Target, an Lrp/AsnC family transcriptional regulator from the TACK group: MVEAFIFIVAEPNKIDKVGTEVRKIENVKEAYAVTGEFDIVIKVEAKDFSELSKVVKDKLLNIAGVVKTTTSVVIERY

Starting nanobody (VHH): EVQLVESGGGLVQPGGSLRLSCAASGFIYDRDLMSWVRQAPGKGLEWVSYIVEKYNYTNYADSVKGRFTISRDNSKNTLYLQMNSLRAEDTASYYCARFGIYYDGEIVWGQGTLVTVSS

This is the structural model for those sequences.
């Protein structure tokens, strides 16, 4: 089981659409629009890194309005 | 472009040891996950271990904890897997893999090296 936070840059006029679409993905457990250098932050769970890669490549990047993603894998919970 | 080349596989008896190497060419960020992944005959992929250089963090699958050690030599841009107390169940093709946080989920794979554990 792998957990990650994925930071998404969206086209300015597509932030709400991207937020709505990412919530439809089963792996996405939490989704937030945020201020700062990223527009949307999601928490995802995957069986392994191969599934995590597919979530990003095959699902997130195929959503109209997604510009780029940064994936931060959780290594420790406090 | 990053390329990964594994070596060090071979035939070994149960209880034996092997050390796998993965030579990387190209730039690897210190926050990327450098991993060893194996595929036993007729089975799916199993992520065996990974290391994240920035945090000096290592992770192991339960099936190999206490027997395998992942390490990295940054001066040689080389990843290692020391495999001790090998079992027949460890027989697999072993792949080096890079999961990069800035590469939109992309995994770079090596070609693999075969480890056979048999009497």
């Amino acid at each position: 089981m792998v957990e990650a936070f994925i930071f998404i840059v969206a086209e300015p006029n597509k932030i709400d659409k991207v937020g709505t679409e990412v919530r439809k993905i089963e792996n996405v457990k939490e989704a937030y629009a945020v201020t700062g250098e990223f527009d949307i932050v999601i928490k995802v769970e995957a069986k392994d890194f191969s599934e995590l890669s597919k979530v990003v490549k095959d699902k997130l990047l195929n959503i109209a309005g997604v510009v780029k993603t940064t994936t931060s894998v959780v290594i420790e919970r406090y | 472009e990053v390329q990964l080349v594994e070596s060090g596989g071979g035939l070994v008896q149960p209880g034996g040891s092997l050390r796998l190497s993965c030579a990387a060419s190209g730039f690897i960020y210190d926050r990327d996950l450098m991993s060893w992944v194996r595929q036993a005959p007729g089975k799916g992929l199993e992520w065996v271990s990974y290391i994240v250089e920035k945090y000096n963090y290592t992770n192991y699958a339960d099936s190999v904890k206490g027997r395998f050690t992942i390490s990295r030599d940054n001066s040689k841009n080389t990843l290692y897997l020391q495999m001790n107390s090998l079992r027949a169940e460890d027989t697999a093709s072993y792949y080096c893999a890079r999961f990069g946080i800035y590469y939109d989920g992309e995994i770079v794979w090596g070609q693999g090296t075969l480890v056979t554990v048999s009497s």

Numbering runs sequentially along each chain, without an antibody scheme. The site combines a target helix bearing F49, S50, L52, S53 and V56 with nearby L61, a strand through T69, T70, T71 and V73, and the loop residue I75. The binder surrounds target F49 with L33, W47, Y50 and F99, rests Y55 and Y57 of CDR2 against I75, and spans helix and strand with CDR3.

All structures and effects here are computed, not measured, with each effect drawn from a comparison of predicted interfaces. Every variant is built on and judged against the incumbent, the best design so far. Changes always refer to binder residues.

I101V+G105A+I107L is predicted to be neutral, so the starting design stays. In CDR3, V101 keeps the backbone hydrogen bond to target T71 but loses its packing there. A105 adds a contact with target V56, L107 shifts from target S53 to S50, and binder W47 loses its hydrogen bond to S50. The gains and losses may cancel.

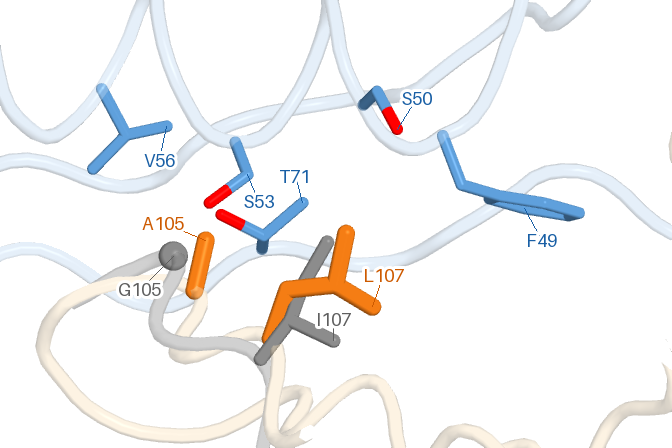
G105A and I107L near target S50, S53 and V56, with old side chains gray, new ones orange and target residues blue. The close-ups each come from a single predicted structure, whose polar contacts are dashed; a bond that most other predictions lack is treated as absent in the text.

Y55R+F99I+D104S is predicted to be strongly deleterious, and no reliable complex emerges. In the incumbent, Y55 covers target I75, F99 sits among target F49, L52, S53 and T71, and D104 hydrogen-bonds to target T69. Removing two rings and shortening a polar side chain could disturb any of these.

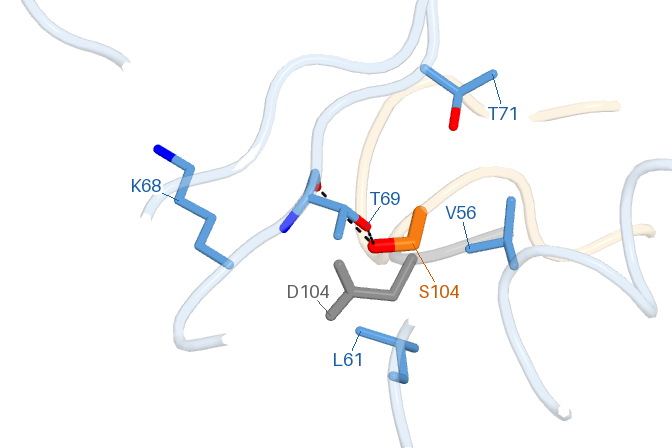
D104S beside target L61, K68 and T69.

For Y50F+Y55V+I107V, the prediction is strongly deleterious. Y50, against target F49, loses its hydroxyl, while the side chains meeting target I75 and S53 both shrink. Reduced packing is a plausible cause, but the binder's placement is too uncertain to check.

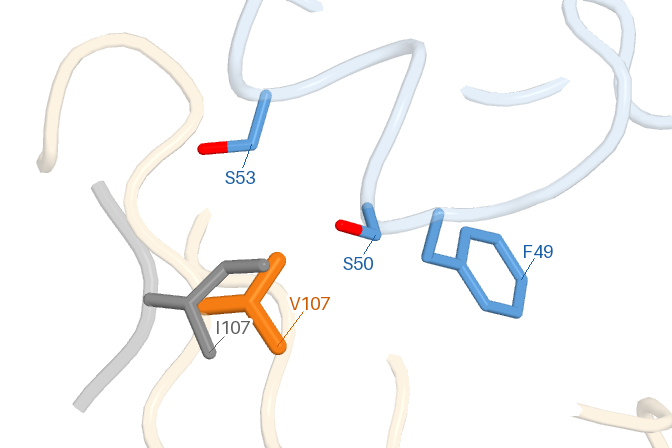
I107V beside target F49, S50 and S53.

I28T+I101V is predicted to be beneficial and becomes the incumbent. Position 28 in CDR1 has no consistent target contact before or after. V101 again gives up packing on target T71 and keeps the hydrogen bond, which runs between backbones and needs no particular side chain. These contacts do not explain the gain.

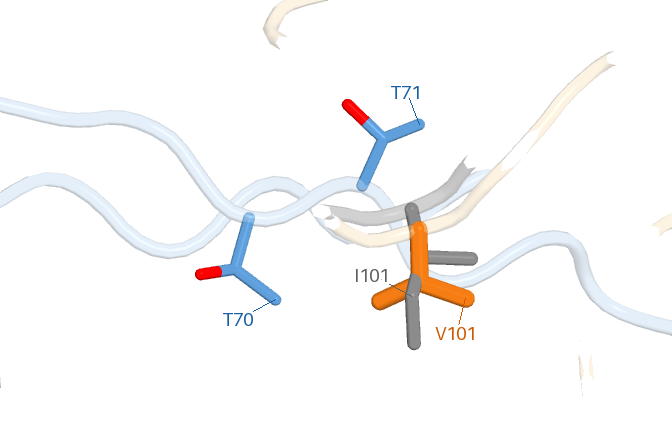
I101V next to target T70 and T71.

D104N+G105A+I107L comes out as deleterious in the prediction. N104 preserves the aspartate's contacts with target L61 and T69, A105 reaches target V56, and L107 touches target S50 and S53. Binder W47 trades its hydrogen bond to S50 for packing, though that bond also disappears in the neutral variant, so the cause is unclear.

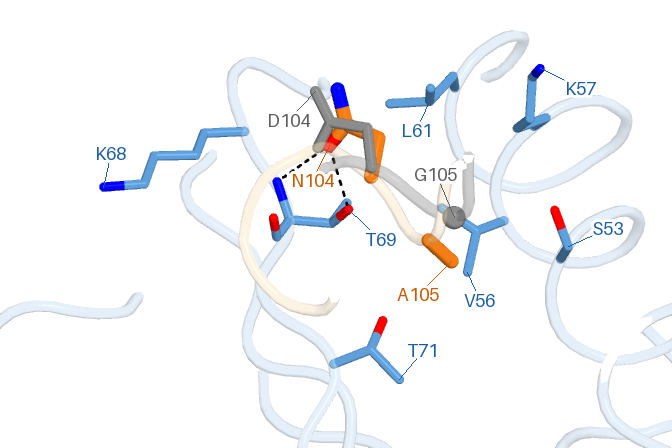
D104N and G105A among target S53, V56, L61 and T69.

With D104N+I107L, the predicted effect is strongly deleterious, leaving no dependable pose. This differs from the preceding variant only in having glycine at 105, so alanine helps in this background. Its methyl group may steady CDR3 by resting on target V56 or by restricting the backbone.

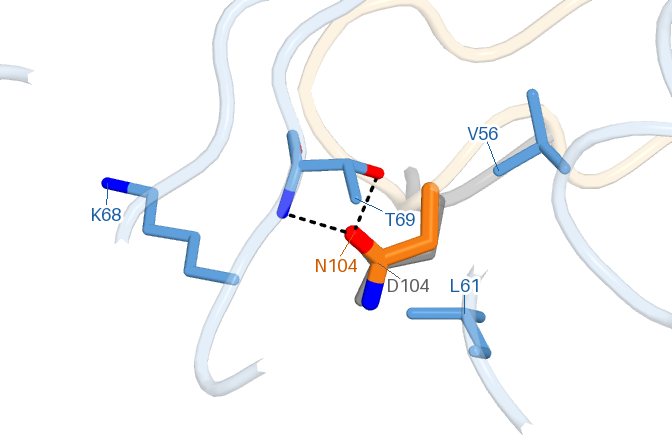
D104N near target V56, L61, K68 and T69.

Y55H+V101I+I107V is predicted to be strongly deleterious, with no trustworthy contacts to inspect. Isoleucine at 101 fits against target T71 in the starting design, so suspicion falls more on the smaller, more polar ring at target I75 and the shorter side chain at target S53.

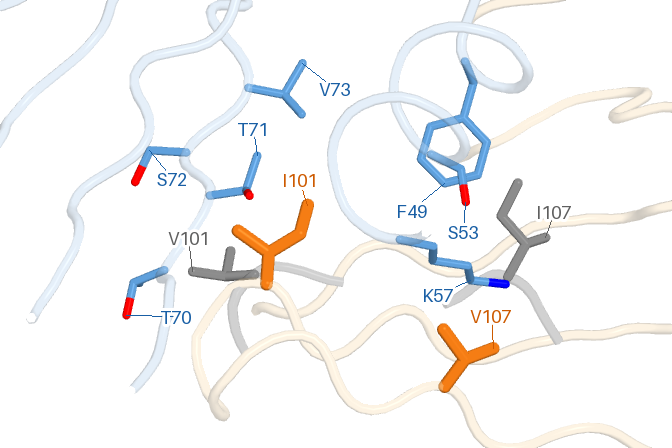
V101I and I107V with target S53, T70 and T71.

The prediction for Y55K+V101Y+G105I is strongly deleterious, and the binder finds no settled position. A flexible, charged side chain replaces the ring on target I75, and bulk arrives at two residues whose backbones hydrogen-bond to target T71 and S53. Either lost packing or crowding could be responsible.

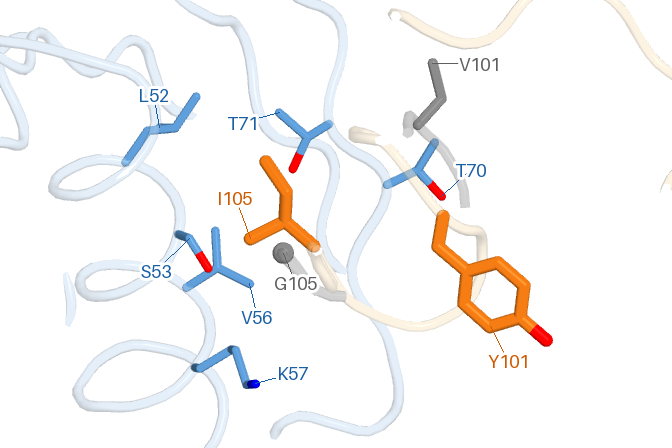
G105I and V101Y near target S53, V56 and T71.

Y102Q+G105I is likewise predicted to be strongly deleterious. Y102 lies against target T70, whereas Q102 only grazes T69. I105 contacts target L52, S53, V56 and T71, but the glycine's hydrogen bond to S53 is gone. Binder F99 also leaves T71, and hydrogen bonds from binder W47 to S50 and D104 to the T69 backbone disappear. The branched side chain may win its packing by displacing its neighbors.

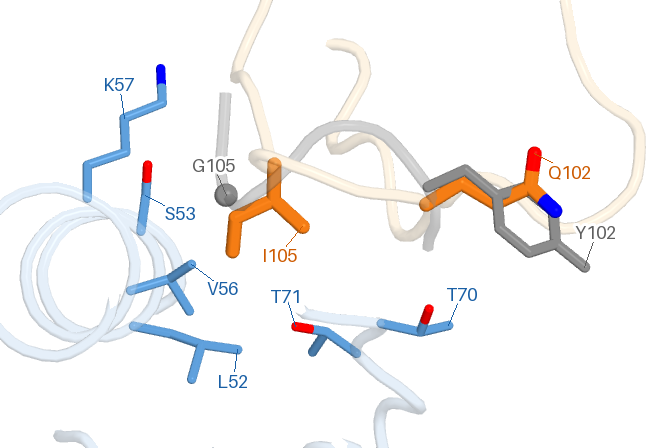
G105I and Y102Q with target L52, S53, V56, T70 and T71.

Y57H+I107L has a deleterious predicted effect. H57 still touches target I75 but no longer hydrogen-bonds to its backbone, perhaps for lack of reach. L107 adds target S50, where binder W47 loses its hydrogen bond. CDR3 seems to slip along the strand: D104 gains packing, while V101 loses its bond to target T71 and Y102 leaves target T70.

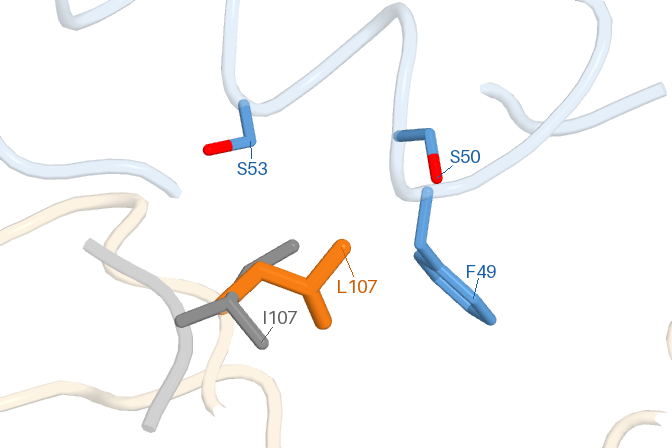
I107L beside target F49, S50 and S53.

Y50N+F99M+V101I is predicted to be strongly deleterious and yields no credible arrangement. It removes two aromatic rings around target F49, including F99, which in this incumbent also reaches target V73. A small amide and a flexible methionine probably cannot reproduce that broad hydrophobic surface.

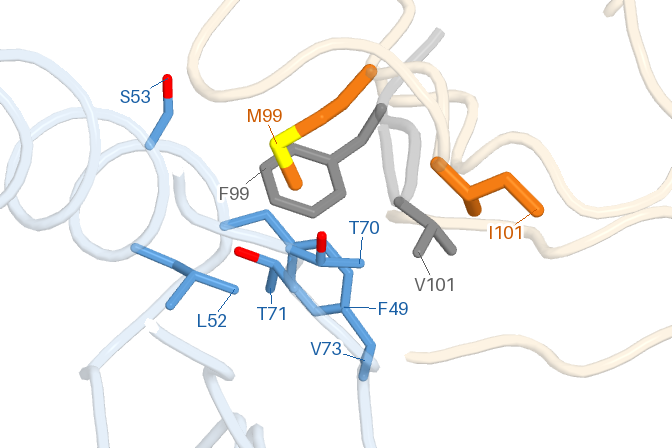
F99M and V101I among target F49, L52, T71 and V73.

Y103D+G105A+I107L is predicted to be beneficial, and all three changes carry forward. A105 keeps the backbone hydrogen bond to target S53 and adds nonpolar contact with V56. L107 moves to target S50, and binder W47 loses its bond there. Much the same happens in earlier variants that bring no gain, which makes Y103D a candidate. However, neither residue at 103 consistently touches the target, and no variant tests that change alone.

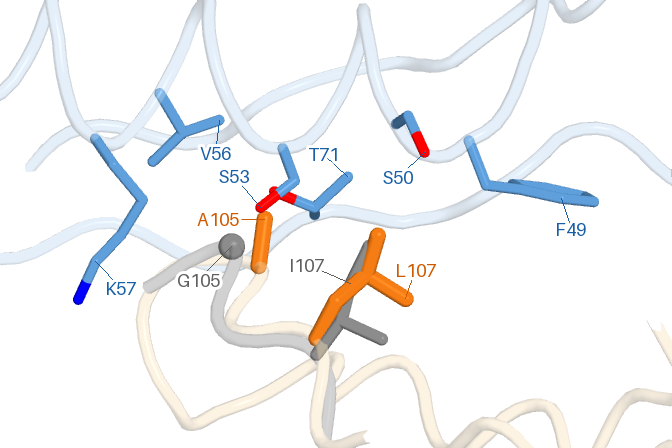
G105A and I107L alongside target S50, S53 and V56.

For Y50L+F99Y+L107F, the computed effect is strongly deleterious, with the pose unresolved. Position 50 loses its ring beside target F49, position 99 brings a hydroxyl into a largely nonpolar patch, and position 107 grows beside target S50. Any of them might spoil the fit to the helix.

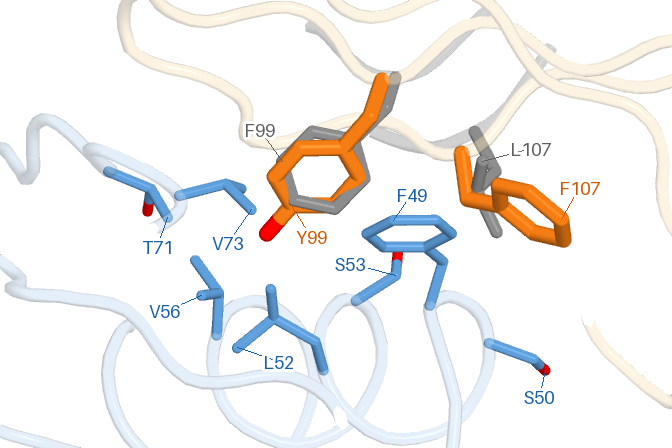
F99Y and L107F near target F49, S50, L52 and S53.

Y55K+F99T+A105W is predicted to be strongly deleterious. The complex cannot be modelled with confidence, but the old contacts suggest why: the rings on target I75 and F49 are gone, and tryptophan must fit where a methyl group already meets target V56.

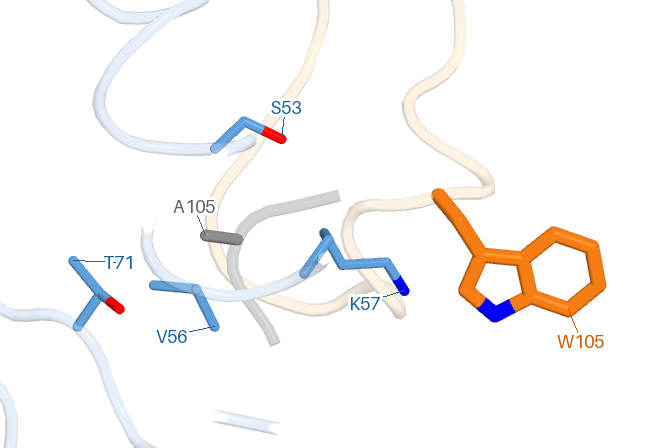
A105W, laid onto the earlier design's pose, with target S53, V56, K57 and T71.

Y50I+Y55M+L107S also gives a strongly deleterious prediction and no reliable placement. Isoleucine and methionine are hydrophobic, yet may lack the flat faces the tyrosines offer target F49 and I75. Serine could also forfeit the leucine's packing against target S50.

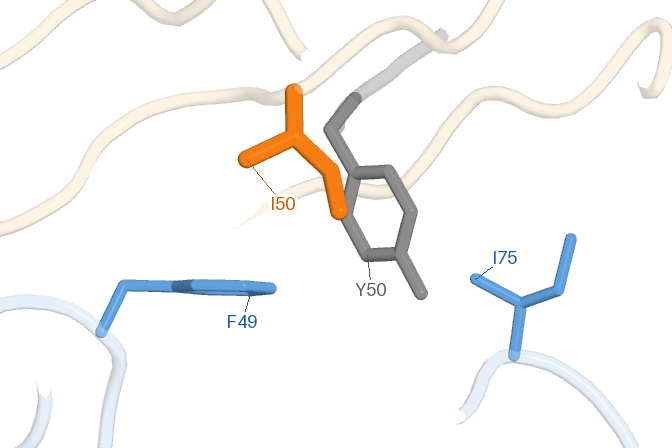
Y50I with target F49 and I75.

With Y102F+A105L+L107I, the outcome is predicted to be strongly deleterious, and the new contacts are uncertain. Leucine may crowd target V56, consistent with the other variants carrying a large residue at 105. The missing hydroxyl near target T70 and the altered branching near target S50 could contribute too.

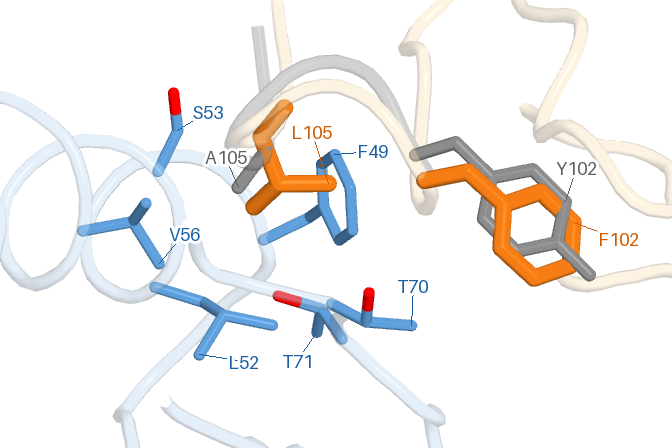
A105L and Y102F near target S53, V56, T70 and T71.

Y29S+L33P+D104N is predicted to be strongly beneficial and takes over as incumbent. Position 29 has no consistent target contact either way. P33 stays on target F49 but leaves V73, as does binder F99, and binder Y57 loses its hydrogen bond to target I75. N104 retains the contacts with target L61 and T69, so the contacts offer no explanation. Since D104N also appears in two deleterious variants, a reshaped or stiffer CDR1 is a reasonable guess, though the three changes cannot be separated.

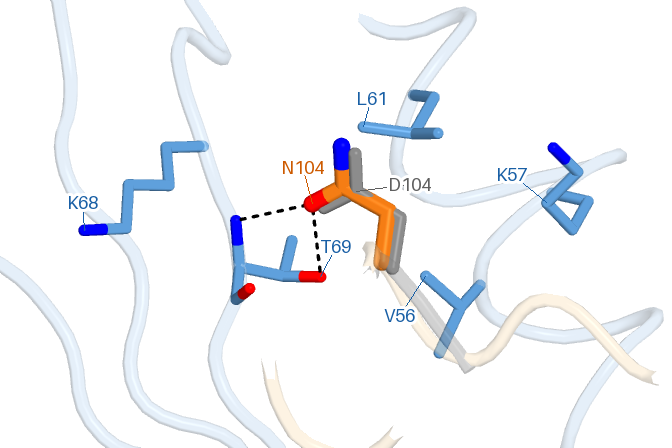
D104N among target V56, K57, L61, K68 and T69.

That design is the best overall, with a far better predicted interface than the start and a confidently modelled pose. It carries I28T+Y29S+L33P+I101V+Y103D+D104N+G105A+I107L.

Final sequence: EVQLVESGGGLVQPGGSLRLSCAASGFTSDRDPMSWVRQAPGKGLEWVSYIVEKYNYTNYADSVKGRFTISRDNSKNTLYLQMNSLRAEDTASYYCARFGVYDNAELVWGQGTLVTVSS

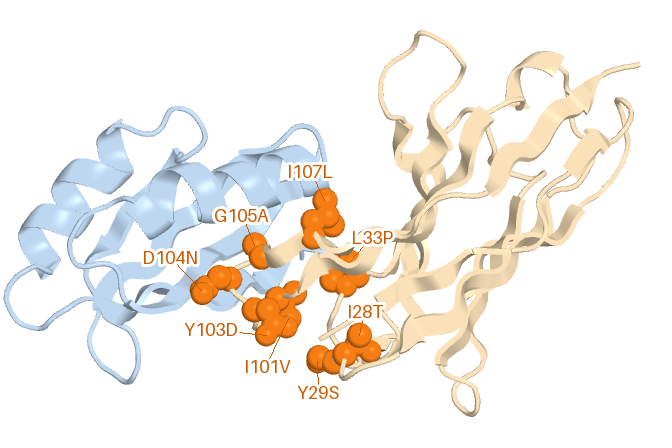
The final complex, with the target pale blue, the binder pale orange and side chains that differ from the start as orange spheres.

Against this target, the predictions favor an aromatic enclosure for target F49, built from binder W47, Y50 and F99 with P33 alongside, plus Y55 and Y57 on target I75. Along the strand, they favor a backbone hydrogen bond from binder V101 to T71, Y102 against T70, and asparagine or aspartate at 104 to hydrogen-bond with T69. On the helix, they favor a small residue at binder 105, where alanine reaches V56 while keeping the bond to S53, and an aliphatic one such as leucine at 107.

They disfavor bulk at 105 and replacement of the aromatics at 50, 55, 57, 99 and 102, although all of that evidence comes from combined changes. Extra contacts alone are a poor guide. Every beneficial variant includes a change at a position with no consistent target contact (28, 29 or 103), so loop residues outside the interface also deserve attention.